Client: The target is large ribosomal subunit protein bL21c from Cyanidium caldarium.

Target sequence: MTNYAIVKASGRQLWFEPGKYYNINYVHANPGDKIIFYKVLLLKNTNSLLIGKPFVEKVEVHATILQHLKDKKITVFKMQAKKGTKKKKGYKTVLTKIKINCIHNHKK

Starting nanobody, numbered sequentially along the chain: EVQLVESGGGLVQPGRSLTLSCAASGFGSGFGLVGWYRQAPGKQRELVAAIEGGATDAADSVKGRFTISRDNAKNSIYLQMNSLRPEDTALYYCAARSANRPNEMYWGQGTQVTVSS

The predicted pose of the binder on its target:
Amino acid sequence: MTNYAIVKASGRQLWFEPGKYYNINYVHANPGDKIIFYKVLLLKNTNSLLIGKPFVEKVEVHATILQHLKDKKITVFKMQAKKGTKKKKGYKTVLTKIKINCIHNHKK
Amino acid sequence: EVQLVESGGGLVQPGRSLTLSCAASGFGSGFGLVGWYRQAPGKQRELVAAIEGGATDAADSVKGRFTISRDNAKNSIYLQMNSLRPEDTALYYCAARSANRPNEMYWGQGTQVTVSS
């Protein structure tokens, strides 16, 4: 049984699983800091799947900031996007690595 | 390479039904077809139905009218849309997780559903 959440953050919809690591857009926080995502759009629990209204109530995703990274690898997407896109040169090169600690569901 | 192909949209009268389909290719094992989103003109894209394993859910605005299903052998999901209303008019997108970026969502090109007399 795979638990996960889809979270709205930084204008994106991110899929998070507990115990996994992710590189996301820069978060102004220090390594070791704890952060919480409140805007949960979809939650998969053991036997249920819930779509938020617009967010699933009383559910949070807890994460720990691990480090900030330069994102040289992300600029690779420029190789395929030739659709008049010289503008992609305005890239953000800093990412934040996080660990998803848990998907926390407050009891009713 | 990951591809999502939506089909089944069209112009229909209120009260009628449509079935949308989404075929996925290029995903590895354990691929993450998530469900269906829609975007009406001037509105934000919204999740209308989701499926994972045997569990499903639908947004309140379509609950009881829209049913999502999956065919694992064909790597496909379907949206049965019954009792269609003008407010269901939107571009409908199949959504999936990327094999290269598992925490970001990928979308197909969309299939237009227009509900009008």

Consultant: The structures and binding outcomes here are all predictions, with no measurements behind them.

Client: The first design combines D57L in CDR2 with R101I, P102T and N103W in CDR3. Binder D57 touches target L50 and I51, while N103 pairs backbones with target W15 and touches Y22. P102 grazes that tryptophan, and R101 has no steady contact. Is this set likely to strengthen binding?

Consultant: No, it is predicted to weaken it greatly. No reliable bound arrangement emerges. Disturbing two contact sites at once may be responsible, but no single replacement can be blamed.

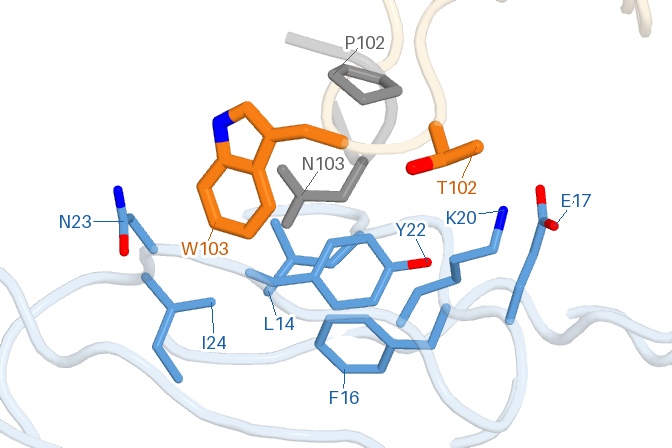
N103W and P102T near target L14, F16 and Y22, with old side chains gray, new ones orange and target residues blue. Only one of the repeated predictions is pictured each time, with dashes for its possible hydrogen bonds; the description keeps to bonds found in a majority of the models.

Client: Would D57N alone make the binder better? Besides touching target L50 and I51, the aspartate hydrogen-bonds to the I51 backbone.

Consultant: Probably not; it looks far worse, and the binder cannot be placed with confidence. Asparagine keeps the size but loses the charge and trades an acceptor oxygen for a donor group, which may spoil that backbone bond.

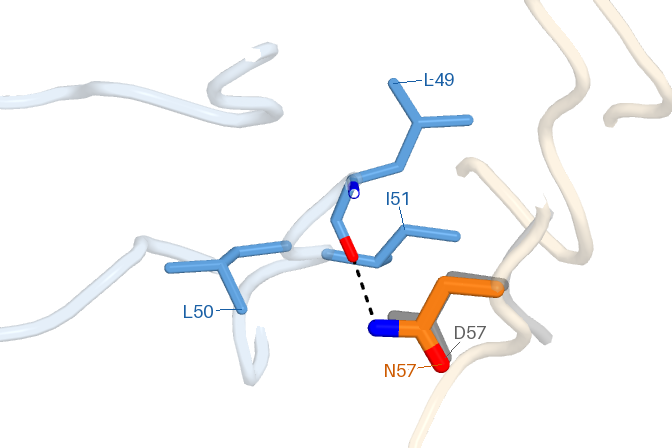
D57N beside target L49, L50 and I51.

Client: In CDR2, E52 hydrogen-bonds to target Y4 and lies against K44 and L49. What is your verdict on E52D: a help, a hindrance, or neither?

Consultant: A predicted help, and this design becomes the parent. D52 has the same partners, so the contacts alone don't explain the gain. Perhaps the shorter side chain gives up less freedom when it binds.

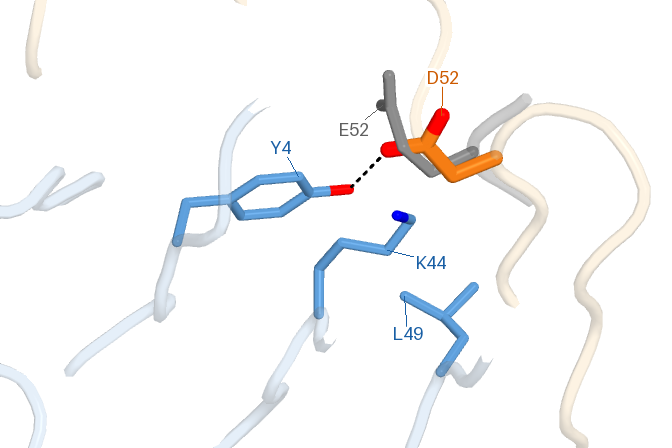
E52D with target Y4, K44 and L49.

Client: Give me a call on L33F in CDR1, G54E and A55D in CDR2, and M105L in CDR3: keep, cut, or indifferent? A55 touches target S48 and M105 touches target I6; L33 and G54 have no steady partners.

Consultant: Keep; predicted binding improves, and all four enter the parent. F33 rests against target I6, W15 and L42. D55 forms a salt bridge with target K44, touches N47 and hydrogen-bonds to the S48 backbone. E54 makes no lasting contact, and L105 only brushes target W15. Both the hydrophobic cover and the polar contacts could contribute, but their shares cannot be separated.

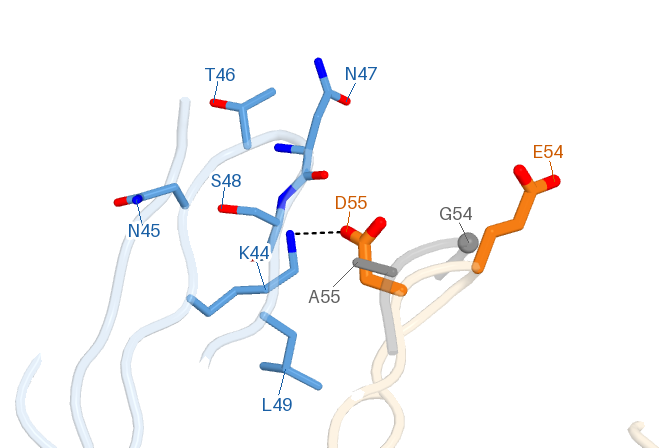
A55D and G54E along the target stretch from K44 to L49.

Client: Does binding get worse or better with P102G? This CDR3 proline only just reaches target W15.

Consultant: Better, by prediction, so it joins the parent. G102 has no steady contact, but its neighbor N103 now touches target L14. Glycine's flexibility may let the loop settle more comfortably. The gain comes even though binder D55 loses its bond to the target S48 backbone and binder R97 loses a salt bridge with target E17.

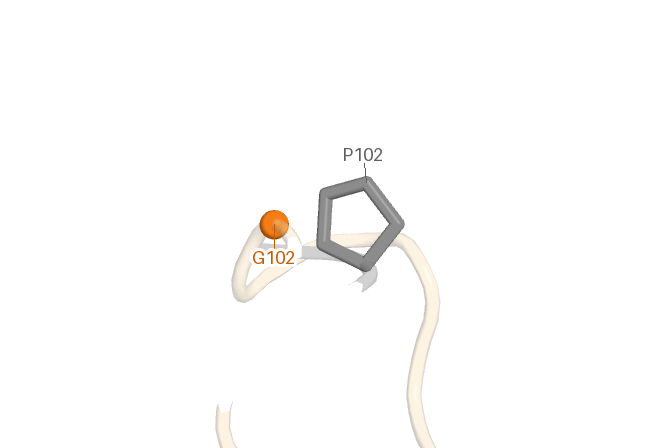
P102G, with no target residue close enough to be drawn.

Client: Are V34A in CDR1, T56S in CDR2, and R97G and N103G in CDR3 likely to strengthen binding together? V34 has no regular partner, T56 grazes target L49, R97 leans on target W15, and N103 contacts target L14, W15 and Y22.

Consultant: No, they probably weaken it, going by the predictions. G103 keeps the backbone pairing with target W15 but loses the other contacts, and G97 hardly reaches W15. A34 and S56 change little, while binder F33 picks up target Y4. Stripping two side chains from around W15 is a plausible cause, though neither is isolated.

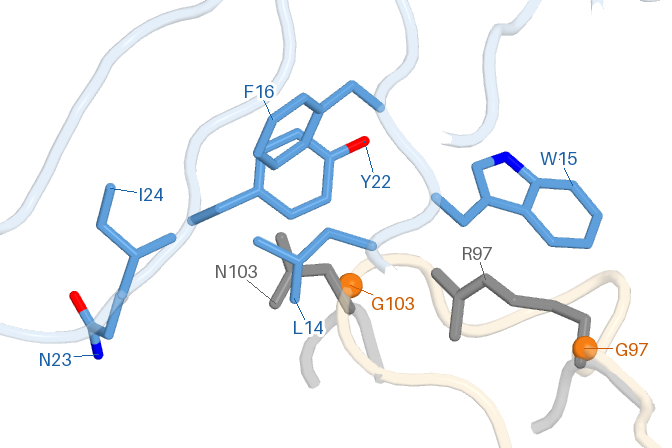
N103G and R97G near target L14, W15 and Y22.

Client: Would D52S make the binder better? The parent's aspartate hydrogen-bonds to target Y4 and sits against K44.

Consultant: Probably not; it looks worse. S52 still bonds to target Y4 and touches K44 and L49, and binder R97 regains its bridge to target E17. That suggests the hydrogen bond is only part of the story, with a negative charge near the lysine also helping.

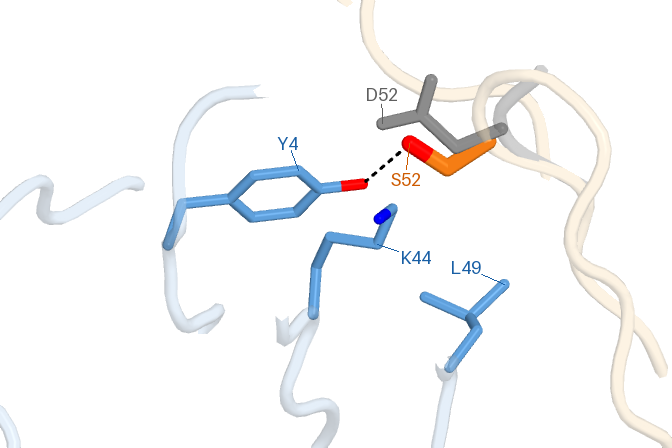
D52S beside target Y4, K44 and L49.

Client: Is the combination F33E, R97H, N103T and L105D a help, a hindrance, or neither? F33 covers target I6, W15 and L42. Binder R97 and N103 also meet W15, while L105 skims it.

Consultant: A large hindrance, as modelled. E33 touches target Y4 and L42, H97 meets target I6, Q13 and W15, and D105 grazes target Q13. T103 retains only target Y22, losing the backbone pairing. Binder Y37 also loses its hydrogen bond to target Q13, and E104 its salt bridge to target R12. Placing carboxylates by a hydrophobic patch probably carries a cost, though the lost pairing could matter too.

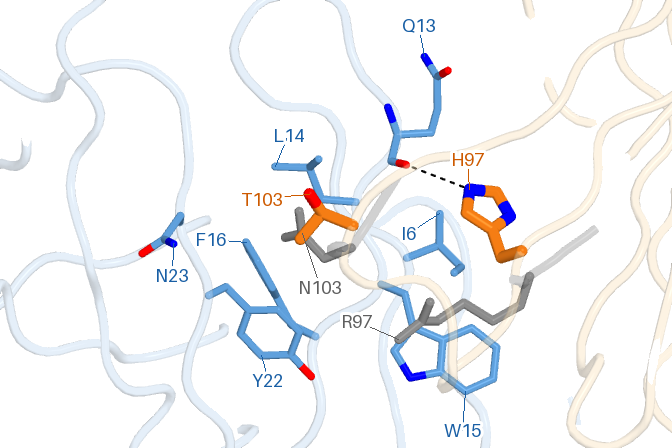
N103T and R97H with target I6, Q13, W15 and Y22.

Client: Keep, cut, or indifferent on F33L, D57N, R97G and N103G? In the parent, F33, R97 and N103 all contact target W15, and D57 bonds to the target I51 backbone.

Consultant: Cut; computed binding worsens sharply. L33 spreads over target Y4, I6, W15, L42 and L49, but the glycines keep little beyond the backbone pairing at 103. N57 bonds to the backbone of target L49 instead of I51. D57N is a suspect, given its effect alone, though the other replacements may contribute.

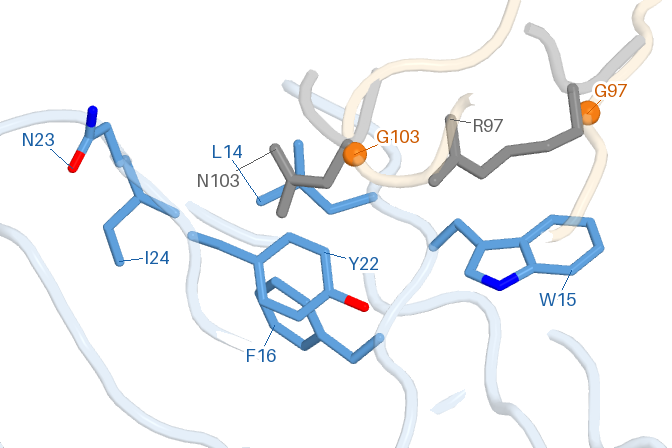
N103G and R97G alongside target W15, F16 and Y22.

Client: G32 in CDR1 has no consistent contact with the target. Does binding get worse or better with G32K?

Consultant: Most likely neither, in the predictions, so the parent stays. K32 reaches target Y4 and W15, and binder V34 and A50 gain hydrophobic contacts, but F33 loses target I6, W15 and L42. The gains and losses may simply cancel.

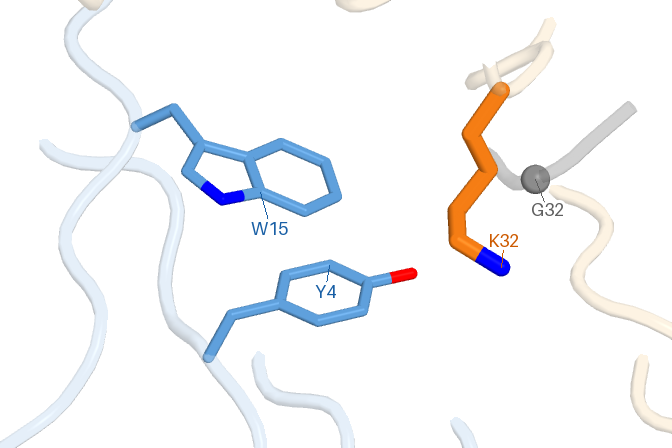
G32K with target Y4 and W15.

Client: T56 in CDR2 lightly brushes target L49. Is T56I likely to strengthen binding?

Consultant: No, it is expected to be neutral. Isoleucine makes the same glancing contact, so its extra hydrophobic surface probably finds little to cover.

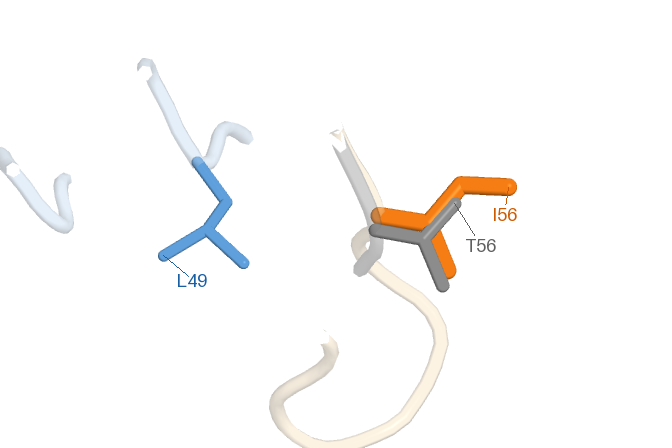
T56I next to target L49.

Client: Would D55Y make the binder better? D55 lies against target K44, N47 and S48, forming a salt bridge with the lysine.

Consultant: Probably not; it looks about unchanged. Y55 touches the same residues without the bridge. Either the ring compensates, or the charge pair contributes little beside this target loop.

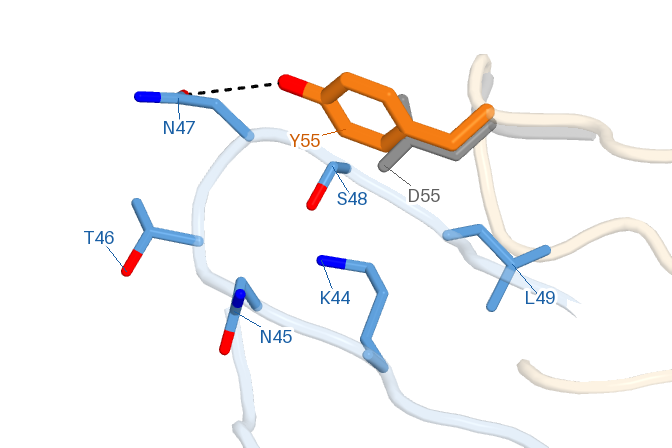
D55Y near target K44, N47 and S48.

Client: What is your verdict on A50W, D55W and T56M in CDR2, together with N103I? A50 touches target I51, D55 bridges to target K44, T56 grazes target L49, and N103 bonds to the target W15 backbone.

Consultant: A major predicted hindrance. There is no dependable complex from which to read new contacts. Two tryptophans might crowd CDR2, and isoleucine lacks asparagine's hydrogen-bonding side chain, but the cause remains unresolved.

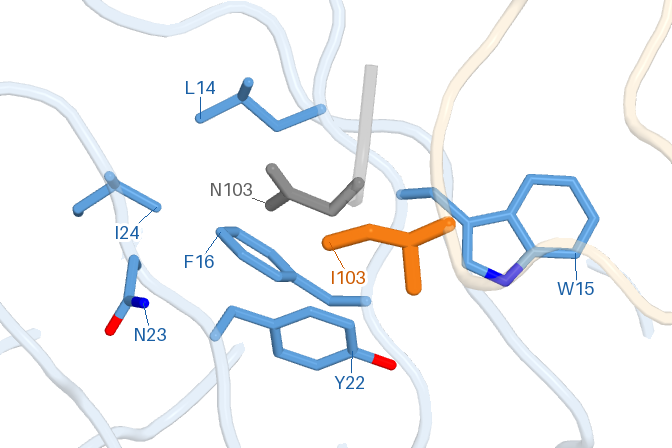
N103I laid onto the parent's pose, near target L14, W15 and Y22.

Client: Give me a call on F33Y, A50L, T56L and E104D. F33 covers target I6, W15 and L42, A50 meets target I51, T56 skims target L49, and E104 in CDR3 forms a salt bridge with target R12.

Consultant: Cut; binding is predicted to be far worse, and the binder finds no convincing placement. Added bulk at 50, a hydroxyl in the hydrophobic patch or a shorter reach toward target R12 could each play a part.

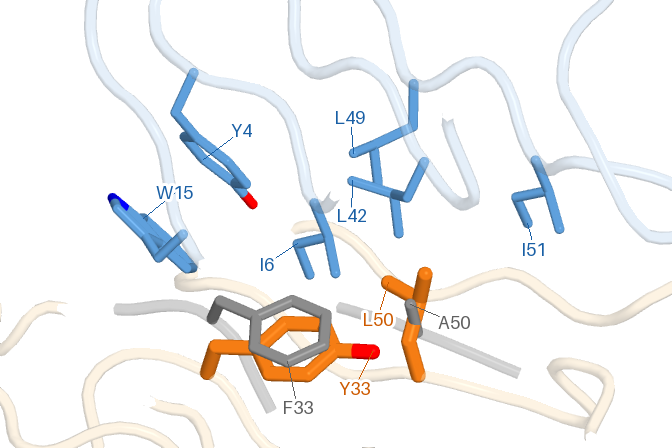
F33Y and A50L among target I6, W15, L42, L49 and I51.

Client: Does binding get worse or better with D55E? The aspartate pairs with target K44 and touches N47 and S48.

Consultant: Most likely neither, as computed. E55 keeps those neighbors but loses the salt bridge despite having the same charge, which again suggests the bridge is dispensable.

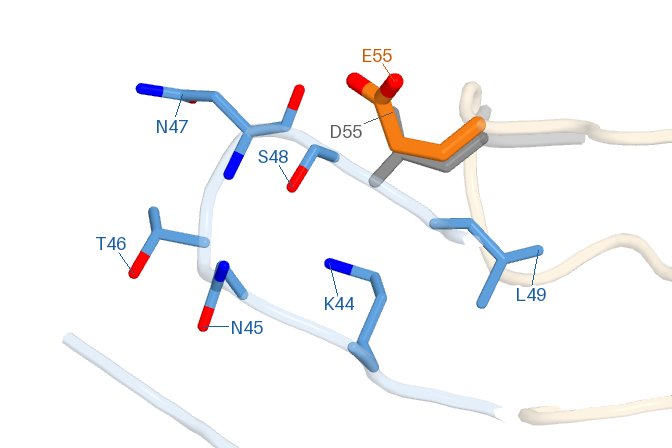
D55E beside target K44, N47 and S48.

Client: The small A50 in CDR2 rests against target I51. Is A50I likely to strengthen binding?

Consultant: No, it is predicted to weaken it severely. The isoleucine touches target L42, L49 and I51, and binder D55 gains L49, but the binder's framework Q44 loses its hydrogen bond to target K8. The branched side chain may push the binder out of its seat, so more hydrophobic contact need not mean a better fit.

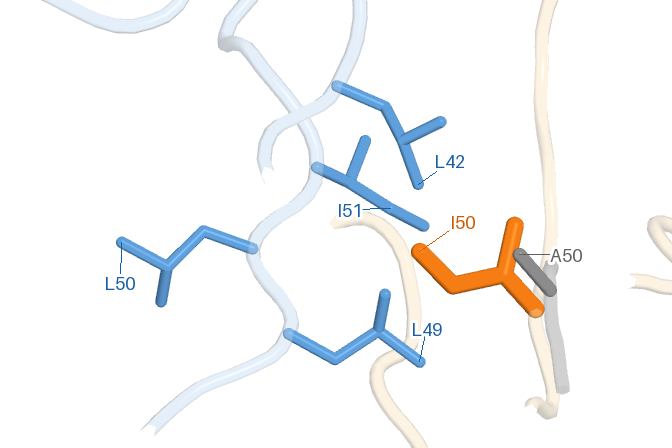
A50I with target L42, L49, L50 and I51.

Client: Would D55N make the binder better? It replaces the acid that contacts target K44, N47 and S48 with a neutral amide.

Consultant: Probably not; it looks much the same. N55 keeps target N47 and S48 and lets go of K44. Taken with tyrosine and glutamate, this points to a position tolerant of both size and loss of charge.

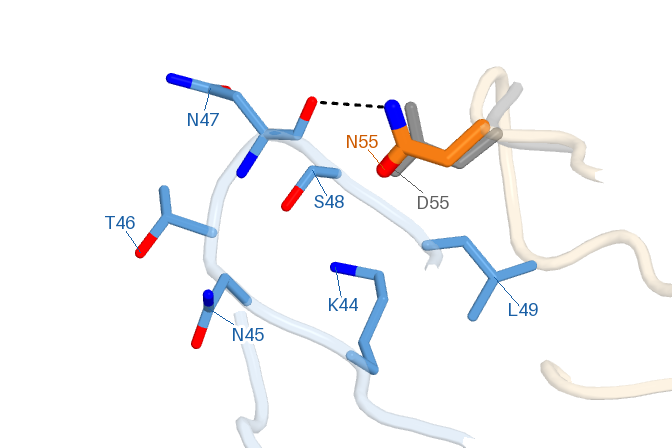
D55N along target residues K44 to L49.

Client: Is A50S a help, a hindrance, or neither? The parent's alanine touches target I51.

Consultant: A severe hindrance in the predictions, with no trustworthy bound structure. Serine adds little bulk, so the likelier problem is a hydroxyl among hydrophobic side chains. Together with A50I, it suggests this site needs something both small and nonpolar.

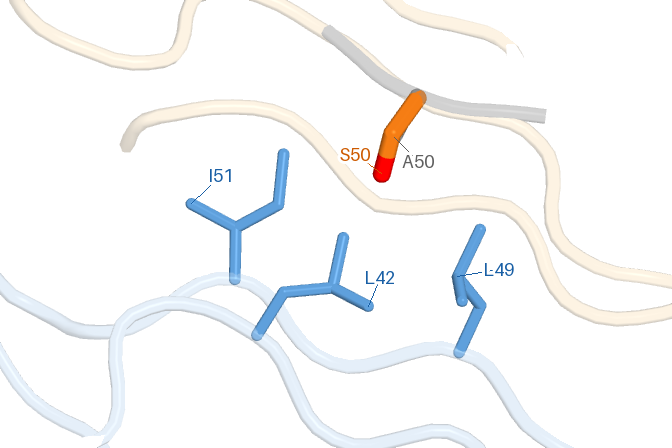
A50S laid onto the parent's pose, beside target L42, L49 and I51.

Client: Keep, cut, or indifferent on F33L, D55N, N103G and E104H? F33 and N103 both contact target W15, while D55 and E104 form salt bridges with target K44 and R12, respectively.

Consultant: Cut; modelled binding worsens. L33 touches target Y4, W15, L42 and L49, and N55 hydrogen-bonds to target K44 and the N47 backbone. However, G103 loses the backbone pairing, H104 has no steady partner, and framework residues Y37, Q44 and L47 lose contacts. Since D55N alone is neutral, the other replacements are likelier causes.

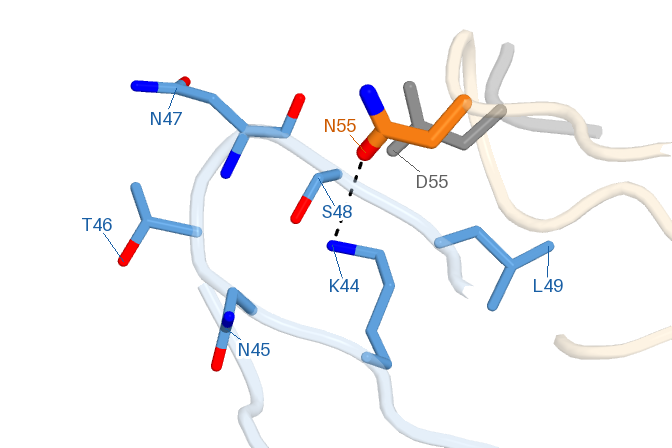
D55N with target K44, N47 and S48.

Client: Which design comes out best overall?

Consultant: The parent carrying L33F, E52D, G54E, A55D, P102G and M105L. It is predicted to bind far better than the starting nanobody, and its interface is modelled with confidence.

Its sequence: EVQLVESGGGLVQPGRSLTLSCAASGFGSGFGFVGWYRQAPGKQRELVAAIDGEDTDAADSVKGRFTISRDNAKNSIYLQMNSLRPEDTALYYCAARSANRGNELYWGQGTQVTVSS

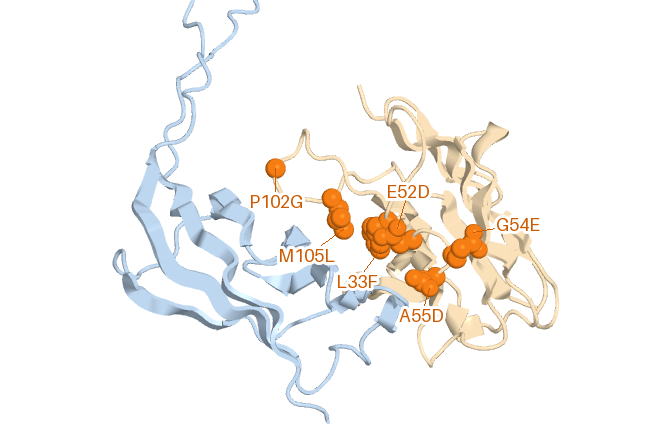
The whole final complex, with the target pale blue, the binder pale orange and side chains that differ from the start as orange spheres.

Client: What does this target want from a binder?

Consultant: The predictions favor a close fit against the target's strands, and the clearest evidence comes from single replacements. In CDR2, they favor alanine at 50 against target I51, aspartate at 52 by target Y4 and K44, and aspartate at 57 on the target I51 backbone. In CDR3, they prefer glycine to proline at 102.

With less certainty, because the evidence comes from grouped replacements, they favor a hydrophobic residue such as F33 over target I6, W15 and L42. The same caution applies to R97 and N103 around target W15, and to E104 opposite target R12. Framework residues Y37, Q44, L47 and D60 also make contacts, the last a salt bridge with target K53, but their importance is untested.

Binder position 55 accepts varied side chains, and lysine at 32 or isoleucine at 56 makes little difference. What the predictions disfavor is bulk or polarity at 50, losing the acid at 52 or 57, and combinations that strip away the side chains around target W15 or put acids against its hydrophobic patch.